A phenylalanine on one helix of the target, BURP domain protein RD22 isoform X1 from Arachis, marks this site: three aromatic side chains of the starting minibinder, a chain of 92 residues, gather around it.

Target sequence: MESSHLLPLSALFCLAILGSHVHASLPAEDYWQTLWPNTPMPKAFKDLLVQPGNWDWMRRESTHVKQQATTSNKLKIPIGAFLFDLHHDGDKESEDFNKTFPLYSHNKHSDHLTSNEPTIPNGAFFFEHDLLPGKKLILGRIKTSDVFTFLPDTIAKAIPFSSSRLPEILNRFNIEAESTEAESMKKTLALCESPTMHGEEKYCATSLESLLDFAVSQLGKNIRLLSTEFERETQDRQYTVAEGVKKNGEKAVVCHKMNYPYAVFYCHKTDTRSYSVPLMATNDGTKVKAIVVCHTDTAHWPSNHVAFKMLNTKRGTTPICHFLPTDNVIWVPQFSGLKDDM

Starting binder: MTEEEYEALQEIWNNAAAMKKKVREEIVKLLDEFFDIEDNSPDDDEEANKIMDEIQEKLKILLEVYGDLSKILKAVQDAYDEAGIYGYIKQI

The two are predicted to dock like this:
């Protein structure tokens, strides 16, 4: 579009006709629009939607092998576990141990950070008071690329979601019962079925619509979605906290993406302070808008939780913080008329 | 974990991950070949069906090897997580 100029009438007519012939929006997009008509759906969810007419749960990336496997009449061996493992991100099992386990590698073979530069402790967890501009940190596996798409709500509701029905679920996805993939599904189902550590409200959403319903039921409609975003791909492991750390609120619904053959989120309402944290990669300057979650009530956590060992602290004493991986999201209340950096 | 135990887990991981990648590539190659034959042959083509059956026997073996390599990598990960890095990798 040429800036500052009206389009010619023929161009406006063509845009109107193209708009009327573009295929319809997805039901989940329509549902989002009914909840937040003035807020576009965030990329974190939009990227997880199945294209219209492609309701095959195995086609999220449209690979030739995945599509052919669903239509073959002569393939007699089960390949569901292989297809589950063959997602577009095979880097979770790098041939370099140190890339897969960067936190241990750093602790064992240390990158020397100078003693005169403040650092957030190397690890997944840190103290809220260490979240300051100028702090250096090593990010572990925060950027994820295990991206399974949502099923349409009507299809997801037709699939069992329980440990007692796991054999039926495995058969539907053609996943071998003795595979590591089946074990991962069993763990997801068990987590969704277990009680929380202190009775907080939780829900495993098997569709976008049900995720939105849960968030709204817990926080009301005047809420916003936040997620960790990278400016671009980077191989850098070391980051510096930049200026502009911003507190987002005191209550949240945190949604974690689970290891499952379609998008499933474990969501829970919790007393947490959350922050938007600008980061800059040390070597290539990649900017990250990171989300930090600080758990303010740890009194009910298991006393042997690894965070207490890593930080040499005890439950119920001080907030414990972690970065939110890119495939997780957080819902926070919207403050009417106030700046985000209050 | 001792230094020797760490180095052994690292070596097992690197070798198993490299082998799993090679097996993955072979499985994809064989699946592409299988589907190409299926798409381009009549259902009653005896020679094509024989070739597809031979491919399936190779796939069965490779898929079993692939699954075993996945179990090895999981065992290394589980041993590694017990050695001190539980939070970020295991916590959700």
């Amino acid at each position: 579009m040429e800036s500052s100029h009206l389009l010619p009438l023929s161009a406006l007519f063509c845009l109107a006709i193209l708009g009327s012939h573009v295929h319809a929006s997805l039901p989940a997009e329509d549902y989002w629009q009914t909840l937040w008509p003035n807020t576009p759906m965030p990329k974190a969810f939009k990227d997880l939607l199945v294209q219209p007419g492609n309701w095959d749960w195995m086609r999220r990336e449209s690979t030739h092998v995945k599509q052919q496997a669903t239509t073959s009449n002569k393939l007699k061996i089960p390949i569901g576990a292989f297809l589950f493992d063959l997602h577009h991100d095979g880097d979770k099992e790098s041939e370099d141990f140190n890339k897969t386990f960067p936190l241990y590698s750093h602790n064992k073979h240390s990158d020397h950070l100078t003693s005169n530069e403040p650092t957030i402790p190397n690890g997944a967890f840190f103290f809220e008071h260490d979240l300051l501009p100028g702090k250096k940190l090593i990010l572990g596996r925060i950027k994820t690329s295990d991206v399974f798409t949502f099923l349409p709500d009507t299809i997801a509701k037709a699939i069992p979601f329980s440990s007692s029905r796991l054999p039926e679920i495995l058969n539907r996805f053609n996943i071998e019962a003795e595979s590591t993939e089946a074990e991962s599904m069993k763990k997801t189902l068990a987590l969704c079925e277990s009680p929380t550590m202190h009775g907080e409200e939780k829900y495993c959403a098997t569709s976008l619509e049900s995720l939105l319903d849960f968030a709204v039921s817990q926080l009301g409609k005047n809420i916003r979605l936040l997620s960790t975003e990278f400016e671009r791909e980077t191989q850098d492991r070391q980051y510096t906290v930049a200026e502009g750390v911003k507190k987002n609120g005191e209550k949240a619904v945190v949604c974690h993406k689970m290891n499952y053959p379609y998008a499933v989120f474990y969501c829970h309402k919790t007393d947490t302070r959350s922050y938007s944290v600008p980061l800059m990669a040390t070597n290539d300057g990649t900017k990250v808008k990171a989300i930090v979650v600080c758990h303010t009530d740890t009194a009910h956590w298991p006393s042997n939780h690894v965070a207490f060992k890593m930080l040499n602290t005890k439950r119920g004493t001080t907030p414990i913080c972690h970065f939110l991986p890119t495939d997780n999201v957080i819902w926070v209340p919207q403050f009417s008329g106030l700046k985000d950096d209050m | 974990m001792t230094e020797e135990e760490y180095e052994a887990l690292q070596e097992i991981w690197n070798n198993a991950a490299a082998m799993k990648k090679k097996v993955r590539e072979e499985i994809v190659k064989l699946l592409d070949e299988f589907f190409d034959i299926e798409d381009n042959s009549p259902d009653d083509d005896e020679e094509a069906n024989k070739i597809m059956d031979e491919i399936q026997e190779k796939l069965k073996i490779l898929l079993e090897v692939y699954g075993d390599l996945s179990k090895i990598l999981k065992a290394v990960q589980d041993a590694y997580d017990e050695a001190g890095i539980y939070g970020y990798i295991k916590q959700i």

Nothing here is measured in a lab: the structures are computed, and each effect is judged by how a model scores the interface. Every variant mutates the template, meaning the best binder so far.

## Positions 24 and 86

What happens with Arg24 to Glu and Tyr86 to Phe? Arg24 rests against target Phe82 and Leu86, while Tyr86, in the binder's tail, has no lasting partner.

Prediction: The variant is inferior by the score. Glu24 keeps both contacts, and Phe86 grazes target Arg141 and Ile142. A negative charge near target Asp85 may be unwelcome, though neither mutation is tested alone.

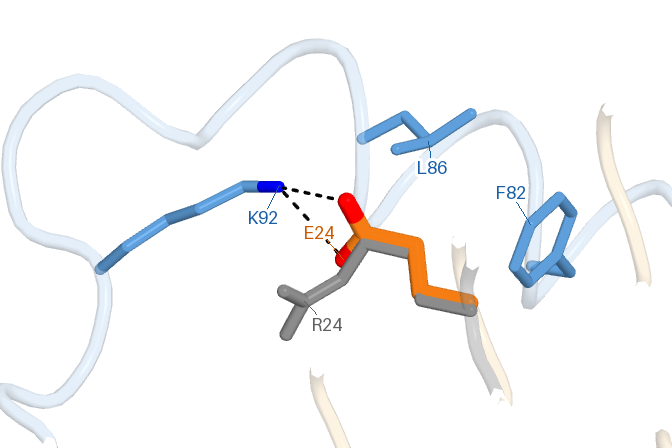
Arg24 to Glu, with the old side chain gray, the new one orange, and target Phe82, Leu86 and Lys92 blue. Only one of the repeated predictions is pictured each time, with dashes for its possible hydrogen bonds; only those that persist from model to model count as bonds in the text.

## Positions 31 and 88

How do Leu31 to Ala and Tyr88 to Leu fare? Leu31, on the first helix, meets target Val65, Ile79 and Phe82; Tyr88 brushes target Phe125.

Prediction: Predicted affinity falls sharply. Ala31 retains only Val65, while Leu88 reaches target His305 and Val306. Lost hydrophobic packing at 31 is a likely cause.

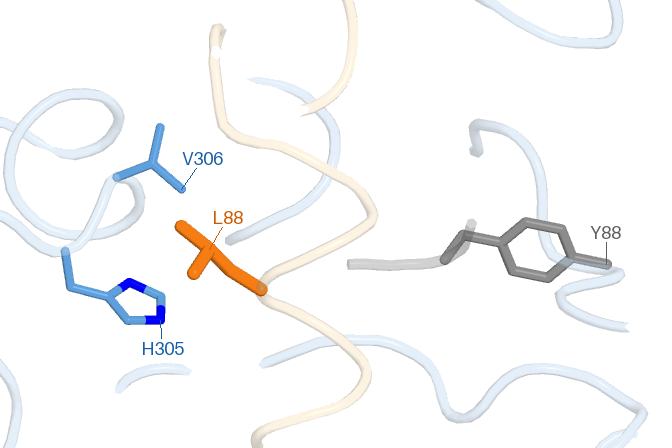
Tyr88 to Leu, with target His305 and Val306.

## Positions 71 and 76

What about Lys71 to Ile and Val76 to Phe, on the second helix? Lys71 skims target Glu178 and Thr180, and Val76 skims target Phe97.

Prediction: The pair comes out far behind. Ile71 settles against Thr180, but Phe76 hardly reaches target Phe101. The added ring may crowd its neighbours, since binder Gln77 loses Phe101 and binder Tyr80 loses Phe97.

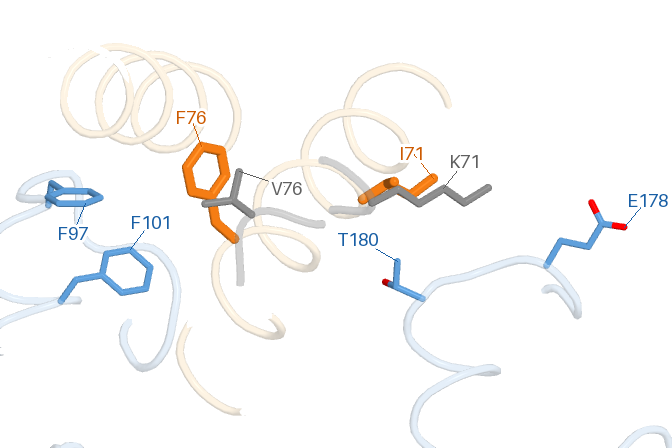
Lys71 to Ile and Val76 to Phe, with target Phe97, Phe101, Glu178 and Thr180.

## Positions 24 and 38

What follows from Arg24 to Met and Glu38 to Asn? Arg24 touches target Phe82 and Leu86; Glu38 hydrogen-bonds to target Ser72 and the backbone of Asn73 and Lys74.

Prediction: The mutations are predicted to impair binding greatly. Met24 preserves the packing, but Asn38 loses those hydrogen bonds, perhaps because it is shorter and uncharged.

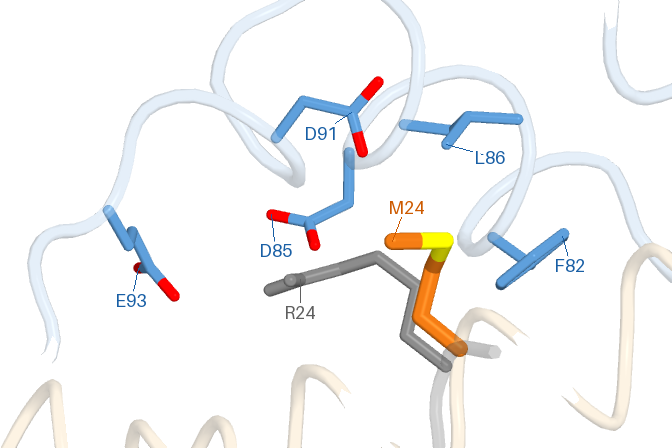
Arg24 to Met, near target Phe82, Asp85 and Leu86.

## Positions 13 and 88

How do Trp13 to Phe and Tyr88 to Ile compare? Trp13 lies among target Glu93, Phe97, Thr100 and Phe101 and bonds to the Ser94 backbone; Tyr88 grazes target Phe125.

Prediction: This variant comes out behind. Phe13 keeps both aromatic partners but loses Thr100 and the hydrogen bond, while Ile88 meets target Val306. The missing hydrogen-bond donor at 13 may matter.

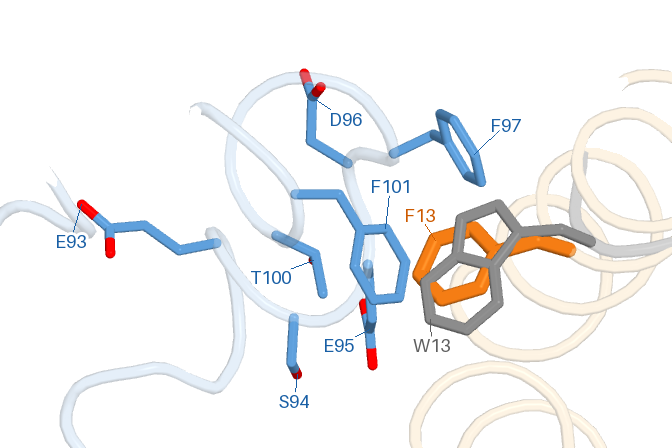
Trp13 to Phe, among target Ser94, Phe97, Thr100 and Phe101.

## Position 80

What does Tyr80 to Met do? The tyrosine contacts target Phe97, Phe101 and Tyr104, hydrogen-bonding to the backbone of the last two.

Prediction: Predicted affinity rises, and Met80 joins the template. It keeps only the contacts with the two phenylalanines, suggesting that a flexible hydrophobic chain fits them better than a rigid ring.

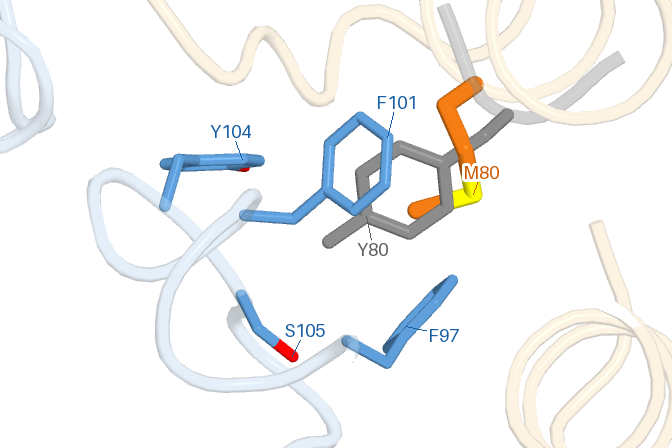
Tyr80 to Met, beside target Phe97, Phe101 and Tyr104.

## Position 83

What comes of Ala83 to Val? This alanine, late in the second helix, has no regular target contact.

Prediction: Valine is inferior by the score. It gains a contact with target Tyr104, which leaves the result unexplained.

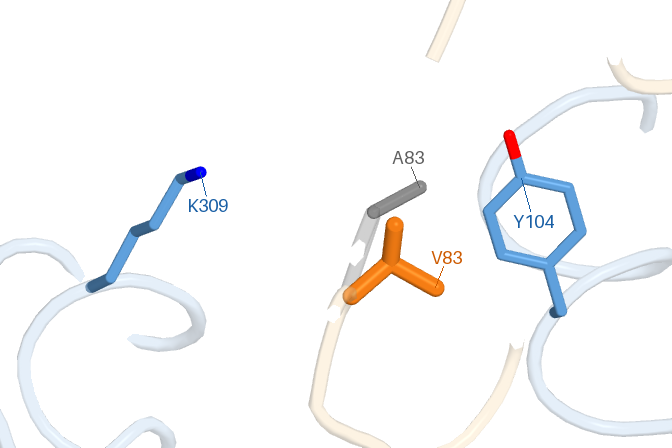
Ala83 to Val, with target Tyr104 and Lys309.

## Positions 35 and 74

How does the binder respond to Phe35 to Lys and Lys74 to Asn? Phe35 lies against target Gln68, Ala69, Ser72 and Leu75; binder Lys74 touches target Thr180, near the like-charged Lys187.

Prediction: Predicted affinity falls. Lys35 hydrogen-bonds to target Gln68 and Thr71 but leaves Leu75, and Asn74 only brushes Thr180. Lost nonpolar packing may outweigh any relief from repulsion.

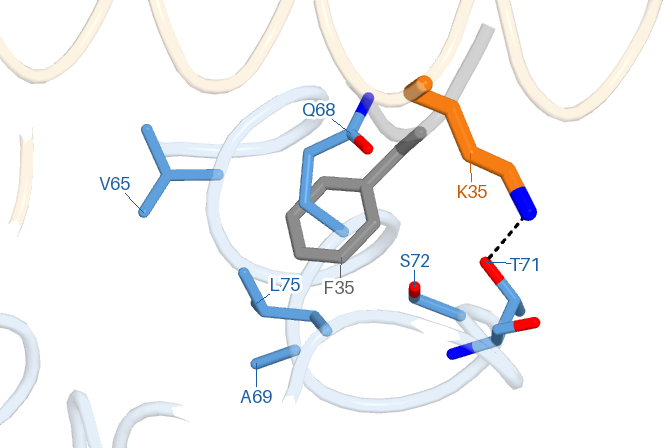
Phe35 to Lys, with target Gln68, Thr71 and Leu75.

## Positions 80 and 87

What about Met80 to Trp with Gly87 to Gln? Met80 sits against target Phe97 and Phe101; Gly87 has no stable partner.

Prediction: The variant is far inferior by the score. The binder shifts, Trp80 meets target Pro102 instead, and Gln87 stays free. Binder Tyr6, Gln10 and Trp13 all lose Phe97, possibly displaced by the bulky indole.

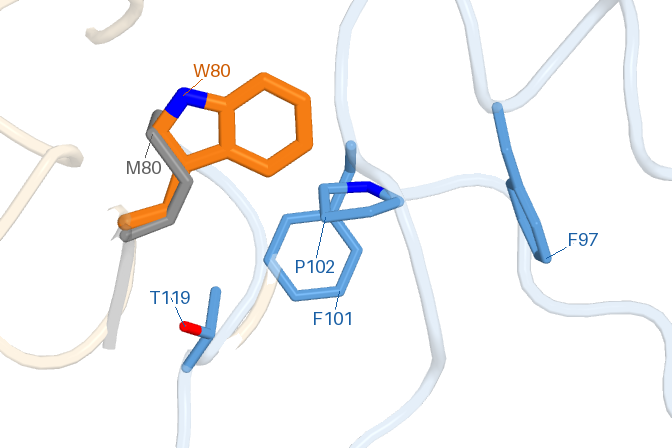
Met80 to Trp, with target Phe97, Phe101 and Pro102.

## Positions 38 and 90

What do Glu38 to Tyr and Lys90 to Tyr bring? Glu38 hydrogen-bonds to the target loop from Ser72 to Lys74; Lys90 makes no persistent contact.

Prediction: Together they are predicted to improve binding, and both enter the template. Tyr38 lies against target Ser72 and Lys74 without those bonds, and Tyr90 grazes target His322. Binder Val28 and Leu31 gain target Trp55 and Trp57, respectively. Broader packing may explain the gain, but neither mutation can claim it alone.

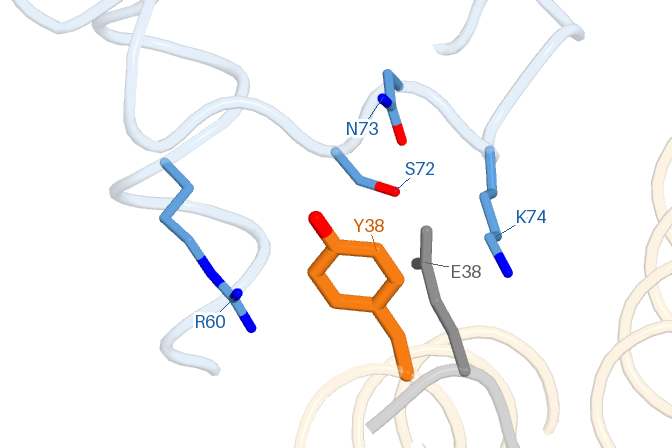
Glu38 to Tyr, beside target Ser72, Asn73 and Lys74.

## Position 83 again

How does Ala83 to Leu fare? The alanine still lacks a consistent partner.

Prediction: Leucine comes out behind. Like valine, it reaches target Tyr104, while the binder's tail loses contacts with target Val306 and Phe125. Extra bulk here seems unhelpful.

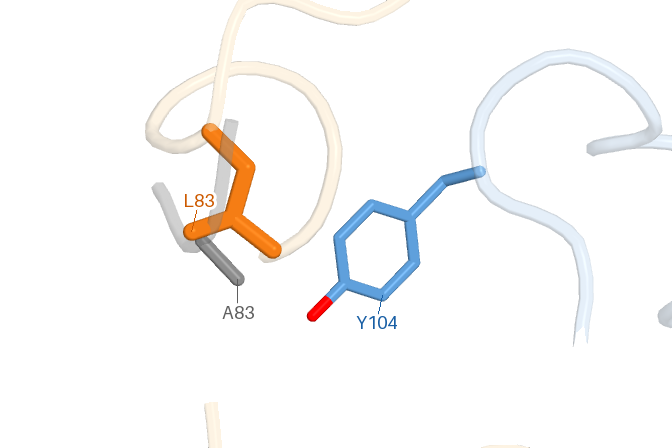
Ala83 to Leu, with target Tyr104.

## Position 13

What does Trp13 to Tyr do? Trp13 now contacts target Glu95, Phe97, Thr100 and Phe101, bonding to the Glu95 backbone.

Prediction: Predicted affinity is about level, so Trp13 stays. Tyrosine keeps both phenylalanines and hydrogen-bonds to target Thr100 and the Ser94 backbone. A ring bearing a donor may be sufficient.

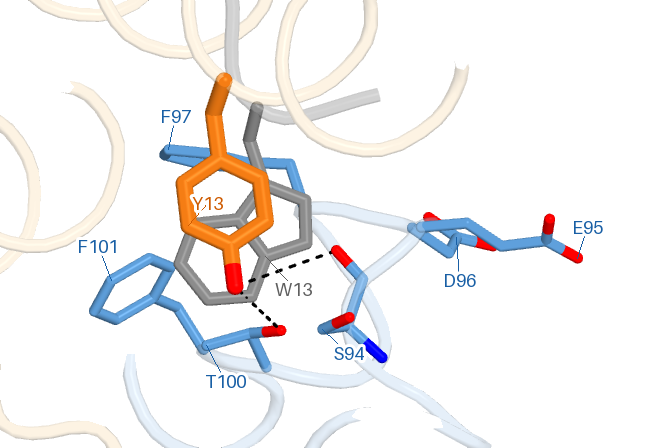
Trp13 to Tyr, among target Ser94, Phe97, Thr100 and Phe101.

## Positions 14 and 88

What follows from Asn14 to Arg and Tyr88 to Phe? Asn14 bonds to the backbone of target Phe97; Tyr88 now leans on target Arg141.

Prediction: The variant roughly ties, leaving the template unchanged. Arg14 loses the bond and skims target Glu95, while Phe88 keeps Arg141. That bond and the tyrosine hydroxyl both appear dispensable.

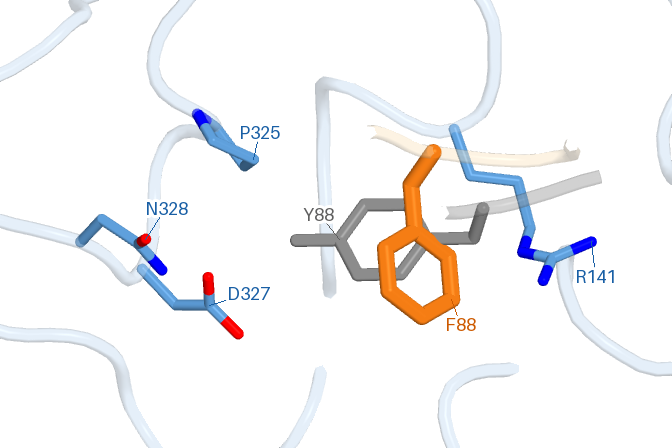
Tyr88 to Phe, with target Arg141, Pro325 and Asp327.

## Position 66

How does Tyr66 to Asn compare? Tyr66 touches target Phe82 and Asp85, hydrogen-bonding to the latter.

Prediction: The two are about equal by the score, and Tyr66 remains. Asn66 gives up the packing but keeps the bond, which may be the more useful contact.

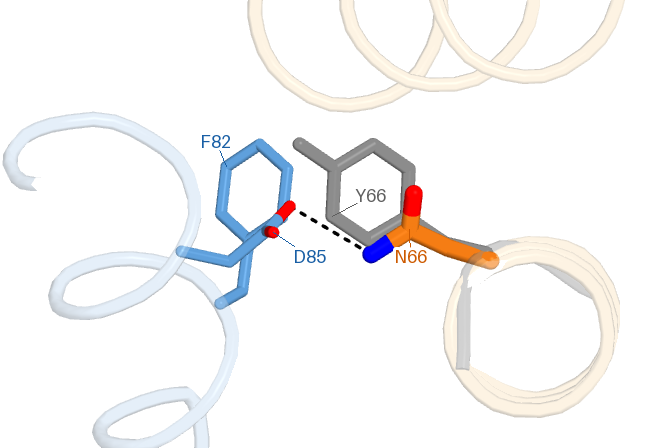
Tyr66 to Asn, beside target Phe82 and Asp85.

## Positions 17 and 66

What about Ala17 to Asp with Tyr66 to Ala? Ala17 rests on target Glu95; Tyr66 engages target Phe82 and Asp85.

Prediction: Predicted affinity falls steeply. Asp17 bonds to the Glu95 backbone, and Ala66 loses both partners. Acid beside acid, the missing Asp85 bond, or both could be responsible.

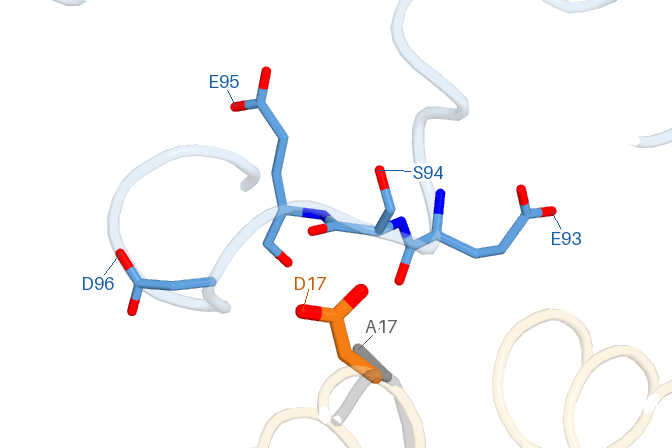
Ala17 to Asp, near target Glu93, Glu95 and Asp96.

## Position 90

What comes of Tyr90 to Thr? The tyrosine lightly touches target His322.

Prediction: Predicted binding is essentially unchanged, and the template keeps Tyr90. Thr90 brushes target Phe125, His256 and Val306, so a ring seems unnecessary here.

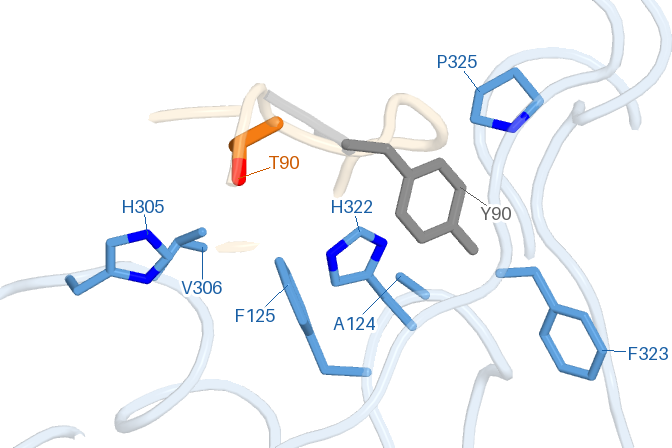
Tyr90 to Thr, with target Phe125, His256, Val306 and His322.

## Positions 27 and 92

How do Ile27 to Arg and Ile92 to Val fare? Ile27 contacts target Phe82. Ile92 nestles among target Phe125, His295, Trp301 and His322, its backbone bonding to His256 and His322.

Prediction: The pair comes out far behind. The binder shifts, Arg27 forms a salt bridge with target Asp85, and Val92 loses Phe125 while gaining target His305. Binder positions 24 and 27 both leave Phe82, a plausible cost.

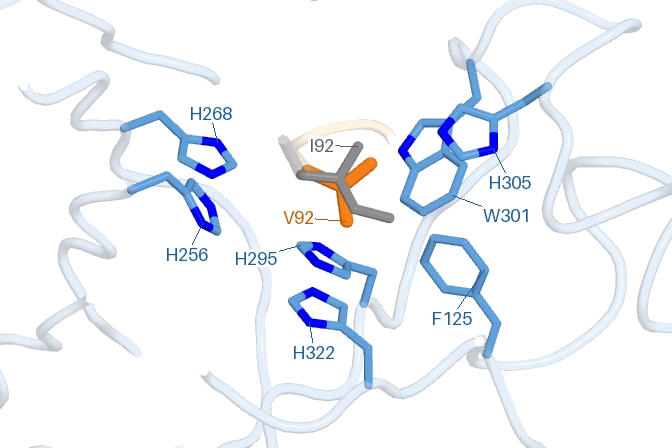
Ile92 to Val, among target Phe125, His295, Trp301 and His322.

## What the target wants

The best design carries Glu38 to Tyr, Tyr80 to Met and Lys90 to Tyr. It is far superior to the start by the score, with a confidently predicted interface.

Final binder: MTEEEYEALQEIWNNAAAMKKKVREEIVKLLDEFFDIYDNSPDDDEEANKIMDEIQEKLKILLEVYGDLSKILKAVQDAMDEAGIYGYIYQI

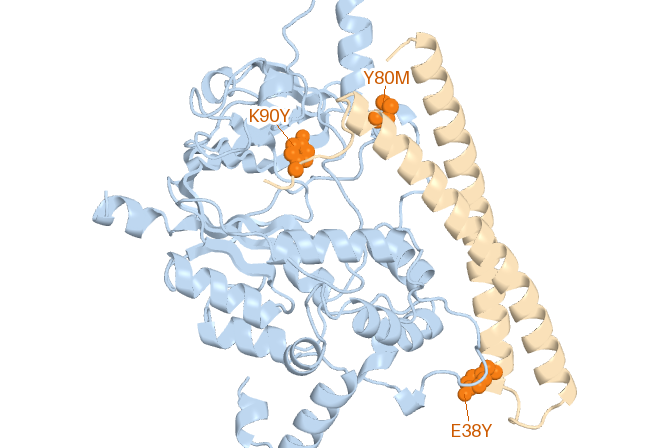
The final complex, with the target pale blue, the binder pale orange and the mutated side chains as orange spheres.

The predictions favor covering two hydrophobic patches. Target Phe97 and Phe101 suit a hydrogen-bonding aromatic at binder position 13 and flexible methionine at 80. The surface spanning target Trp57, Leu75, Ile79 and Phe82 suits substantial nonpolar side chains at binder 27, 31 and 35.

Elsewhere on the binder, they favor arginine at 24, tyrosine at 38, a hydrogen-bond partner for target Asp85 at 66, and probably isoleucine at 92. Positions 14 and 90 appear tolerant.

They disfavor enlarging binder Ala83 and, less certainly because those mutations come in pairs, large rings at 76 or 80, acids at 17 or 24, and aliphatic replacements for the ring at 88.